# Antibody substitutions against UPF0102 protein FMM68_12145

The antibody covered a mixed surface on FMM68_12145, a UPF0102 protein from Clostridia: arginine-bearing strands, a hydrophobic patch, and a helix running into a polar loop. All structures and binding outcomes described here were computed predictions, not measurements.

Target: MDTKQIGEFGERAAGKYLADKGYRIIRYNFRLKMGEVDIIAQKDSCIVFVEVKTRKNNLFGEPSEYVNRNKQMRIRKAAACYTDIINNDVRFDVIEVFYEQRGAEMAVKKINHIENAF

Starting antibody Fv: VH: QVQLVQSGAEVKKPGASVKVSCKASGYTFTSYNIHWVRQAPGQGLEWMGTINPKNGETNYAQKFQGRVSMTRDTSTSTVYMELSSLRYEDTAVYYCARLLVVPPPDNPEERKNLKDYWGQGTLVTVSS VL: QSVLTQPASVSGSPGQSITISCTGTSSDDIIIELLSWYQQHPGKAPKLMIYEASERPSGVSSRFSGSKSGNTASLTISGLQAEDEADYYCFSWTSSGLYVFGGGTKLTVL

The predicted pose of the binder on its target:
């Protein structure tokens, strides 16, 4: 599995997790020149911008503090372009997807959802 | 059917104010922003600002800061744009519009229905 | 510097293809990925032709296509027809969080 495939696995897993918790998934991979958001979701009147971290089982887990200041600014810039931001409460979350390799396939081991991570 | 129906044409003197209404129907009024765009005779389109009908929050183009006020009445599904201290160059057709939400949803059924909706326009003439 | 620049006019003959450009005055001011194109016939409200730089809304002819490169968006109309004679506007977010229209391009079909 290359890095792109691992990222796609993590994003799909995070999306399913959010949907199972009652979030409406609006969009994956909103990318602009100045910034990007992995998942845009909604719960109630709140628009949630999600950074997905996909990690192999034996890596040190470090929560929102690894979304460095520059990355946070890029996410906020992309979020500001979403016209509903001025109309809705907004939230910035981190979802960590911990995976393990099972032969040719990847399996979710654990999901850590950090609300209001930044 | 989604409709935006605006109030009728107005003639105003310089220094006066005008308030244009835009009544929305055919959709959930509070779910979408309403934009105001004007066009002077023979000129291009000019974005004035937007209002969130759910909470009343507004965002105005710098050119209109201090002169424009956008409000809404959720009980009648109506937004209002008021422009004060009118000048001759404020003569224009004023449109309200429900513009396409960005980014579009990934859901294929929702993407098939993507379009924007414009009011019919309201001519405001500023003359002595 | 949040100005979107379009040519004042372009012209073409029936059946030809034409392209209208829309260029931001500063690469950091315009969010080209979210740029829309509007068509406006005289006396009518604008009609959305392209959103997100290259996507067509339902009901818009495939003769209309959009693209982007760097800080420039392009609207291409293939198989030019008389009813394509109209004004065309680009429209986008700016990096300051506001919206802006380009100055407009008058398309004449000769």
């Amino acid at each position: 599995m290359d890095t792109k495939q691992i990222g796609e696995f993590g994003e799909r897993a995070a999306g399913k997790y959010l949907a199972d918790k009652g979030y409406r998934i609006i969009r994956y991979n909103f990318r602009l020149k100045m910034g990007e958001v992995d998942i845009i979701a909604q719960k109630d009147s709140c628009i949630v911008f999600v950074e997905v971290k996909t990690r192999k089982n034996n890596l040190f887990g470090e929560p929102s503090e690894y979304v460095n200041r520059n990355k946070q600014m890029r996410i906020r810039k992309a979020a500001a372009c979403y016209t509903d931001i001025i109309n809705n409460d907004v939230r910035f979350d981190v979802i960590e997807v911990f995976y393990e390799q099972r032969g040719a396939e990847m399996a979710v081991k654990k999901i850590n959802h950090i609300e209001n991570a930044f | 059917q989604v409709q935006l129906v605006q109030s009728g044409a107005e003639v105003k003197k310089p220094g006066a104010s005008v308030k244009v209404s835009c009544k929305a129907s055919g959709y959930t009024f509070t779910s979408y922003n309403i934009h105001w765009v004007r066009q002077a005779p023979g000129q291009g389109l000019e974005w004035m600002g937007t209002i969130n009908p759910k909470n009343g929050e507004t965002n105005y183009a710098q050119k209109f800061q201090g002169r424009v006020s956008m409000t809404r009445d959720t009980s009648t599904s109506t937004v209002y744009m008021e422009l004060s201290s009118l000048r001759y160059e404020d003569t224009a057709v004023y449109y309200c519009a429900r513009l396409l939400v960005v980014p579009p949803p990934d859901n294929p059924e929702e993407r098939k229905n993507l379009k924007d909706y414009w009011g019919q326009g309201t001519l405001v003439t500023v003359s002595s | 510097q949040s100005v979107l620049t379009q040519p004042a006019s372009v012209s073409g003959s029936p059946g030809q293809s034409i392209t209208i450009s829309c260029t931001g005055t500063s690469s950091d001011d315009i969010i080209i990925e979210l740029l829309s194109w509007y068509q406006q016939h005289p006396g009518k409200a604008p009609k959305l032709m392209i959103y997100e730089a290259s996507e067509r809304p339902s009901g818009v002819s495939s003769r209309f296509s959009g693209s982007k490169s760097g800080n420039t968006a392009s609207l291409t109309i293939s198989g030019l027809q008389a009813e394509d004679e109209a004004d065309y506007y680009c429209f986008s977010w700016t990096s300051s969080g506001l919206y802006v229209f380009g100055g407009g391009t008058k398309l004449t079909v000769l």

Numbering runs sequentially along each chain.

## Variant 1

Heavy-chain p.Asn52Ser, p.Pro103Tyr and p.Pro105Val accompanied light-chain p.Glu52Asp. Asn52 had hydrogen-bonded to target Asn87, Pro103 had nestled against target Arg27, Phe30, Ile40 and Tyr82, Pro105 had grazed target Ile26, and Glu52 had salt-bridged target Arg27.

Predicted affinity fell sharply from the start, with no reliable pose. Tyrosine may have crowded the interface, while the shortened polar side chains may have missed their partners.

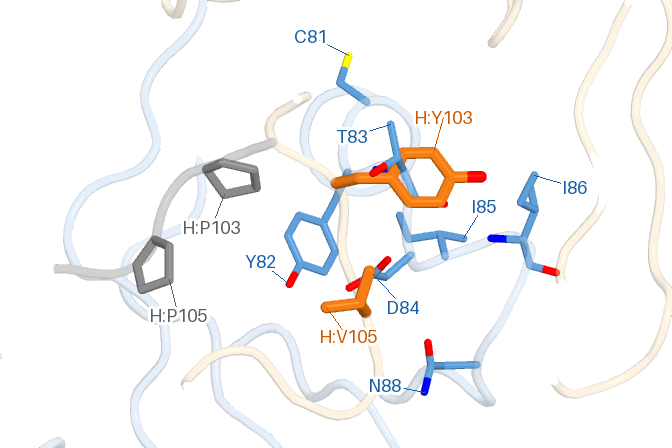
Heavy-chain p.Pro103Tyr and p.Pro105Val overlaid on the earlier pose near target Tyr82 and Asp84, with old side chains gray, new ones orange and target residues blue. Throughout, dashed lines are the polar contacts of just the one model drawn; only those that persist from model to model count as bonds in the text.

## Variant 2

Heavy-chain p.Asn52Asp altered a partner of target Asn87, while heavy-chain p.Asp106Tyr replaced a residue that touched target Arg27 and hydrogen-bonded to the target backbone at Ile26 and Tyr28.

The pair was predicted to diminish binding. No dependable pose emerged, leaving added charge and aromatic bulk as possible causes.

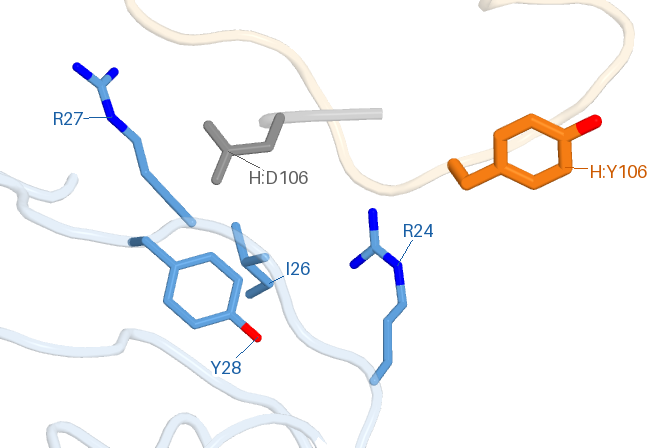
Heavy-chain p.Asp106Tyr overlaid on the earlier pose near target Ile26, Arg27 and Tyr28.

## Variant 3

Light-chain p.Glu33Ile, p.Leu34Met and p.Trp93Glu came together. Glu33 had hydrogen-bonded to the target's Lys33 backbone, Leu34 had covered target Phe30, Leu32 and Cys81, and Trp93 had rested on target Ala80, Cys81 and Thr83.

Predicted affinity fell steeply, and placement became uncertain. Charged glutamate plausibly suited the largely nonpolar helix face poorly.

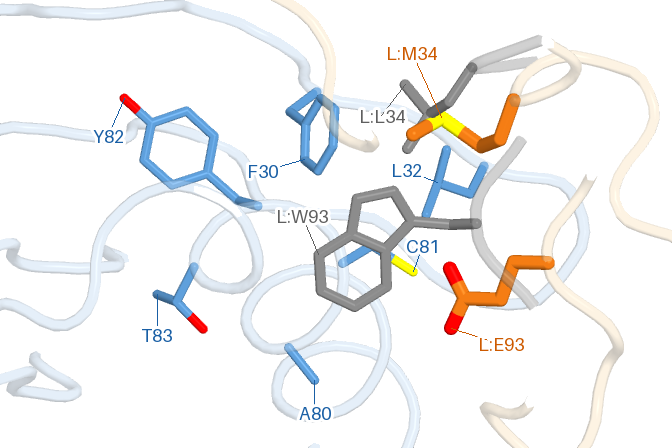
Light-chain p.Trp93Glu and p.Leu34Met near target Phe30, Leu32 and Cys81.

## Variant 4

Heavy-chain p.Glu57Val, p.Val101Ile and p.Pro105Gln changed loosely engaged positions. Glu57 had lacked a steady contact, Val101 had brushed target Thr83 and Asp84, and Pro105 had grazed target Ile26.

A large fall in predicted affinity followed, without a trustworthy pose. The sparse original contacts did not explain it.

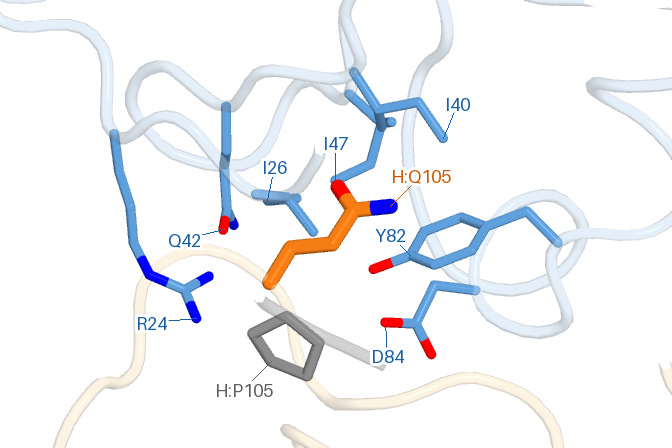
Heavy-chain p.Pro105Gln overlaid on the earlier pose near target Arg24 and Ile26.

## Variant 5

Heavy-chain p.Pro105Asn and p.Asp106Asn changed residues touching target Ile26, while light-chain p.Glu33Thr changed a partner of target Leu32 and Lys33.

These were predicted to diminish binding greatly. The pose was unresolved, but removing two negative charges near basic target residues may have contributed.

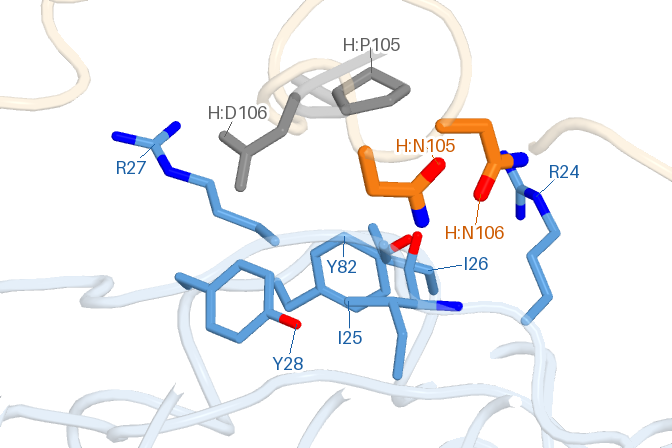
Heavy-chain p.Asp106Asn and p.Pro105Asn overlaid on the earlier pose near target Ile26 and Arg27.

## Variant 6

Heavy-chain p.Asn33Val replaced a hydrogen-bond partner of target Asn87, and light-chain p.Ile31Met replaced a residue lying against target Leu32 and Met34.

Predicted affinity fell markedly, leaving no credible pose. Valine's inability to form side-chain hydrogen bonds offered one explanation.

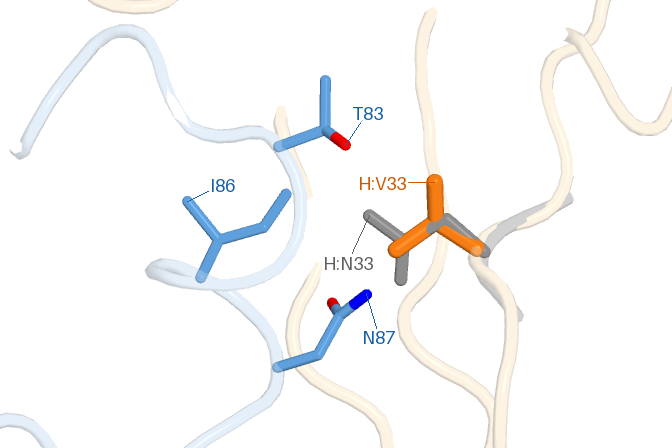
Heavy-chain p.Asn33Val overlaid on the earlier pose near target Ile86 and Asn87.

## Variant 7

Heavy-chain p.Pro103Ala and p.Pro105Ser removed two CDR-H3 prolines. The first had contacted target Arg27, Phe30, Ile40 and Tyr82; the second had grazed target Ile26.

Predicted affinity rose, making this the best design so far. Ala103 made a backbone hydrogen bond to target Arg27, while Ser105 remained peripheral. Hydrogen bonds also appeared from the heavy-chain Pro104 backbone to target Tyr82, and from light-chain Tyr99 to target Asp84. Small residues without proline's ring probably let the loop resettle.

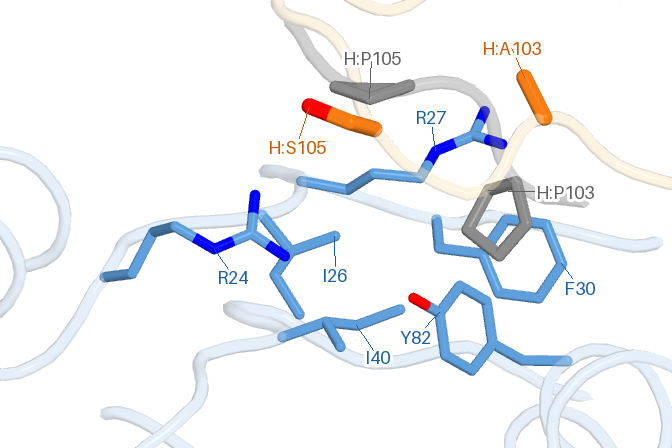
Heavy-chain p.Pro103Ala and p.Pro105Ser near target Ile26, Arg27 and Tyr82.

## Variant 8

Heavy-chain p.Asn33Pro, p.Val102Phe and p.Ala103Leu joined light-chain p.Ile31Glu. The old residues had respectively contacted target Asp84 and Asn87; Phe30 and Tyr82; Arg27; and Leu32 and Met34.

Predicted affinity fell. Phe102 spread onto target Cys81 and Ile85, Leu103 kept its backbone bond, and Glu31 hydrogen-bonded to the target backbone at Lys33 and Met34. However, Pro33 lacked asparagine's hydrogen bonds and light-chain Glu33 lost its own, perhaps outweighing those gains.

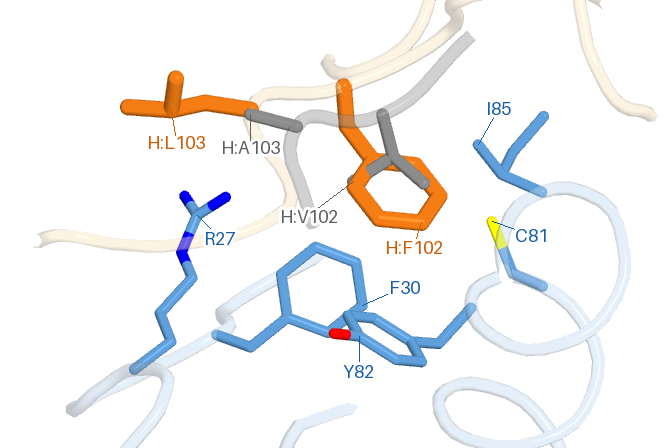
Heavy-chain p.Val102Phe and p.Ala103Leu near target Arg27, Phe30 and Tyr82.

## Variant 9

Heavy-chain p.Tyr32Phe, p.Ser105Gly and p.Asp106Asn accompanied light-chain p.Leu34Tyr. Tyr32 and Ser105 had made glancing contacts, Asp106 had salt-bridged target Arg27, and Leu34 had covered target Phe30, Leu32 and Cys81.

The combination was predicted to diminish binding severely and gave no reliable pose. Tyrosine may have overfilled the hydrophobic patch, or glycine loosened the loop excessively.

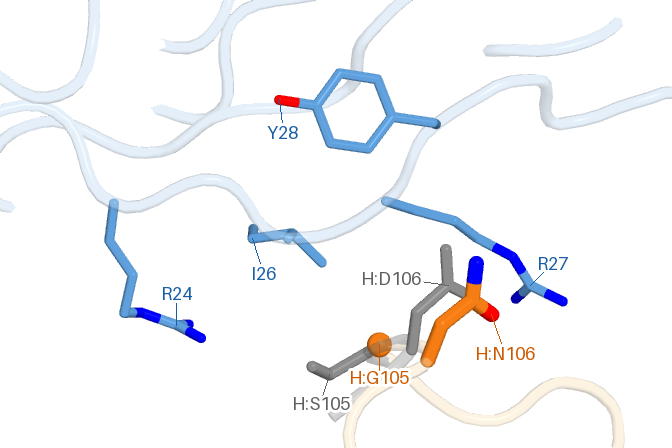
Heavy-chain p.Asp106Asn and p.Ser105Gly near target Ile26 and Arg27.

## Variant 10

Heavy-chain p.Leu99Phe changed a residue skimming target Ile85, and heavy-chain p.Asn107Asp changed one without a steady partner.

Predicted affinity stayed about level, and the variant was set aside. Neither position gained contacts, which probably explained the tolerance.

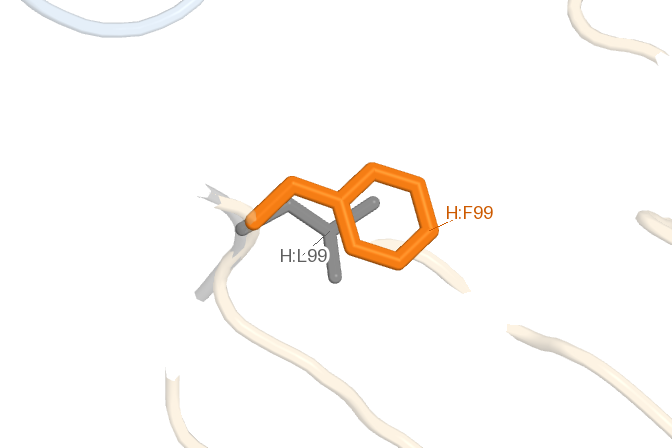
Heavy-chain p.Leu99Phe, with no target residue close enough to draw.

## Variant 11

Heavy-chain p.Leu99Phe, p.Val101Thr, p.Pro104Leu and p.Asp106Ser all lay in CDR-H3. Leu99 and Val101 had touched target Ile85, Pro104 had hydrogen-bonded to target Tyr82, and Asp106 had engaged target Ile26 through Tyr28.

Together they were predicted to boost binding, and all were carried forward. Leu104 leaned on target Tyr82 and made a backbone hydrogen bond to target Arg24. Ser106 gave up the salt bridge to target Arg27 but hydrogen-bonded to the target backbone at Ile25 and Ile26. Phe99 and Thr101 made only light contact. A closer fit along the strand may have compensated for the lost charge pair.

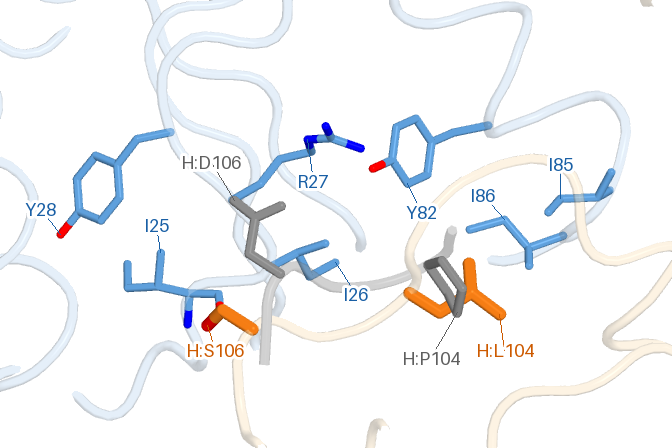
Heavy-chain p.Asp106Ser and p.Pro104Leu near target Ile25, Ile26 and Tyr82.

## Variant 12

Heavy-chain p.Leu104Phe and p.Glu110Asp joined light-chain p.Tyr99Ser. Leu104 had contacted target Arg24 and Tyr82, Glu110 had salt-bridged that arginine, and Tyr99 had brushed target Asp84 and Ile85.

Predicted affinity fell far below the best design so far. With placement uncertain, phenylalanine's bulk, aspartate's shorter reach and the missing tyrosine ring all remained suspects.

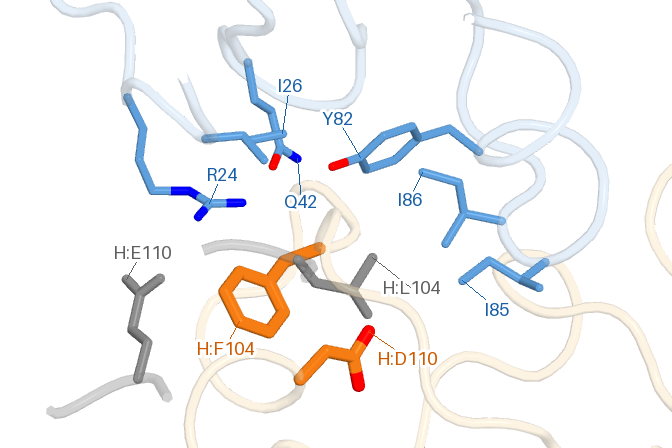
Heavy-chain p.Leu104Phe and p.Glu110Asp overlaid on the earlier pose near target Arg24 and Tyr82.

## Variant 13

Heavy-chain p.Pro53Ala altered a residue just reaching target Asn87, alongside heavy-chain p.Asn107Asp at an unengaged position.

Predicted binding was essentially unchanged, so the pair was not kept. Both positions stayed peripheral, and a new backbone hydrogen bond from heavy-chain Tyr32 to target Asn87 apparently added little.

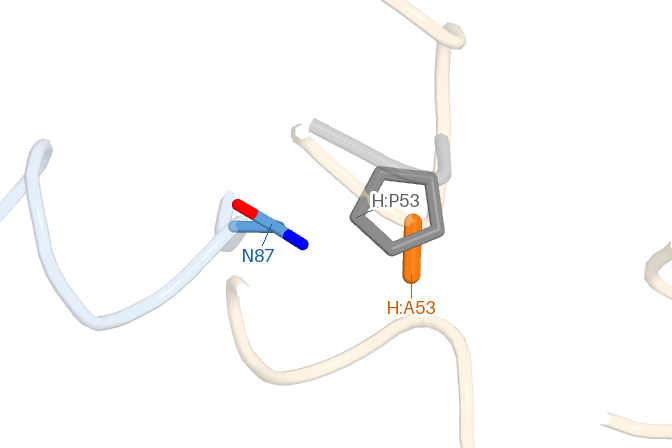
Heavy-chain p.Pro53Ala beside target Asn87.

## Variant 14

Heavy-chain p.Val102Phe and p.Ser105Pro accompanied light-chain p.Trp93Ser and p.Tyr99Arg. Val102 and Trp93 had pressed against the target helix around Cys81, Ser105 had hydrogen-bonded to target Arg24, and Tyr99 had skimmed target Asp84 and Ile85.

Predicted affinity fell heavily, and no convincing pose remained. Removing two light-chain aromatic side chains may have undermined packing against the helix.

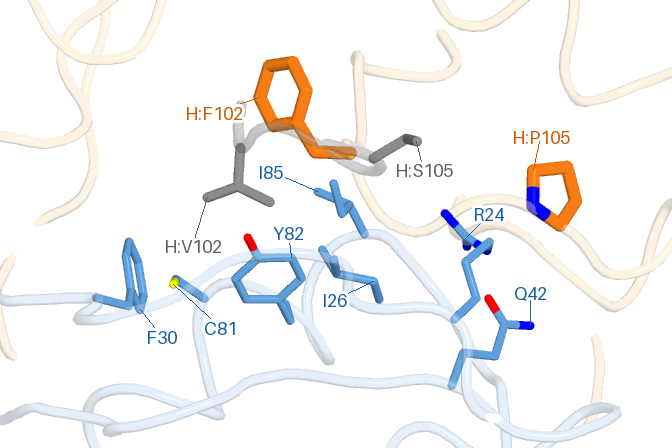
Heavy-chain p.Val102Phe and p.Ser105Pro overlaid on the earlier pose near target Arg24, Cys81 and Tyr82.

## Variant 15

Heavy-chain p.Asn33Ile replaced a residue hydrogen-bonded to target Asp84, Ile85 and Asn87, while light-chain p.Tyr99Lys replaced one brushing the first two.

The pair was predicted to diminish binding substantially. The pose shifted: Ile33 touched only target Asp84, Lys99 found no steady partner, and heavy-chain Thr30, Asn52 and Lys54 lost contacts with target Asn87. Asparagine had probably helped anchor this target loop.

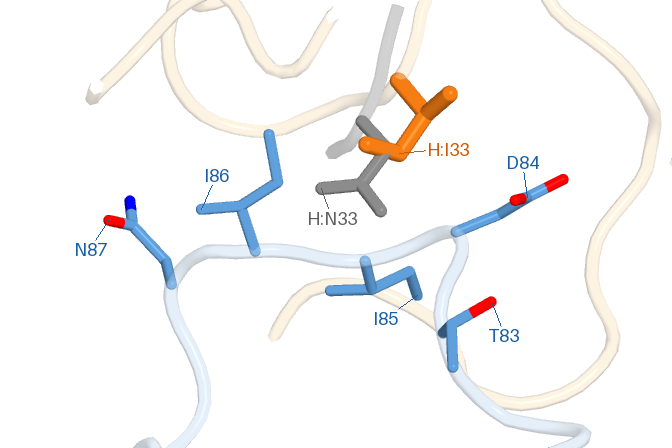
Heavy-chain p.Asn33Ile near target Asp84, Ile85 and Asn87.

## Variant 16

Heavy-chain p.Asn107Asp and p.Leu114Glu changed residues without steady contacts. Light-chain p.Trp93Leu replaced one that covered target Met34, Ala80 and Cys81 and hydrogen-bonded to target Asp84.

Predicted affinity rose, and all three substitutions entered the best design so far. Leu93 retained only target Cys81, and neither new acid engaged the target. Meanwhile, heavy-chain Tyr32 settled against target Ile85, and heavy-chain Ser106 added backbone pairing with target Ile25. The smaller leucine may have allowed closer seating, although added negative charge could also have helped.

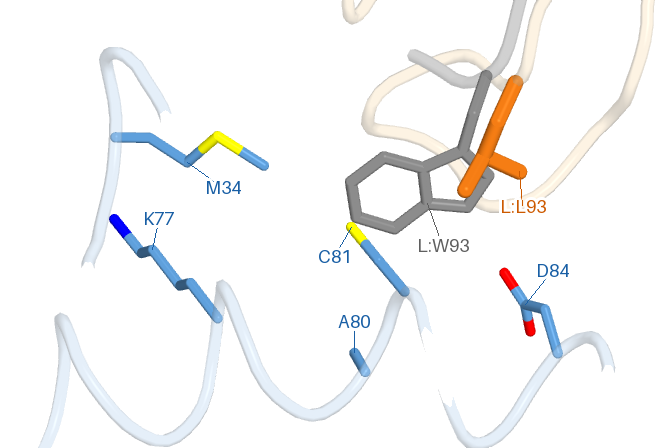
Light-chain p.Trp93Leu near target Met34, Cys81 and Asp84.

## Variant 17

Heavy-chain p.Asn33Pro and p.Ser105Pro joined light-chain p.Ile31Glu and p.Thr94Asp. Asn33 had hydrogen-bonded to target Asp84, Ile85 and Asn87, Ser105 had grazed target Arg24 through Ile26, Ile31 had covered target Leu32 and Met34, and Thr94 had lacked a partner.

Predicted affinity fell sharply. Glu31 hydrogen-bonded to the target backbone at Lys33 and Met34, Pro105 made a backbone bond to target Arg24, and Asp94 brushed target Met34. Pro33, however, merely rested on target Ile86, and heavy-chain Tyr32, Asn52 and Leu104 lost contacts. Those losses likely outweighed the gains.

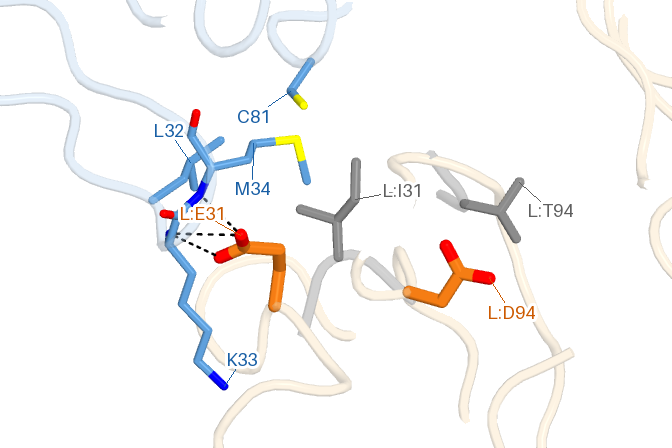
Light-chain p.Ile31Glu and p.Thr94Asp near target Leu32, Lys33 and Met34.

## The resulting design

Variant 16, which also carried the substitutions of variants 7 and 11, was the overall best, with a confidently modelled interface and predicted affinity far above the start.

Final Fv: VH: QVQLVQSGAEVKKPGASVKVSCKASGYTFTSYNIHWVRQAPGQGLEWMGTINPKNGETNYAQKFQGRVSMTRDTSTSTVYMELSSLRYEDTAVYYCARFLTVALSSDPEERKNEKDYWGQGTLVTVSS VL: QSVLTQPASVSGSPGQSITISCTGTSSDDIIIELLSWYQQHPGKAPKLMIYEASERPSGVSSRFSGSKSGNTASLTISGLQAEDEADYYCFSLTSSGLYVFGGGTKLTVL

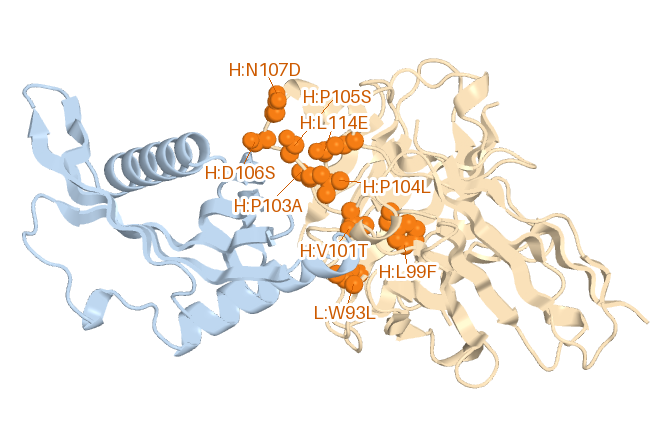
The final complex, with the target pale blue, the binder pale orange and side chains differing from the start as orange spheres.

## What the predictions favored

Around target Asp84 through Asn87, the predictions favored hydrogen-bonding asparagines at heavy-chain 33 and 52. Between the target's helix and its Arg24 strand, they favored hydrophobic heavy-chain Val102 and Leu104, with small Ala103, Ser105 and Ser106 in a loop that bonded through its backbone. Heavy-chain Glu110 and light-chain Glu52 paired with target Arg24 and Arg27, respectively. Aliphatic light-chain Ile31, Leu34 and Leu93 covered target Phe30, Leu32, Met34 and Cys81.

The predictions disfavored variants that replaced heavy-chain Asn33 or light-chain Tyr99, put aromatic rings at heavy-chain 102–104 or 106, shortened either salt-bridging glutamate, or made light-chain 93 polar. Because substitutions always came in groups, each of these preferences remained an inference.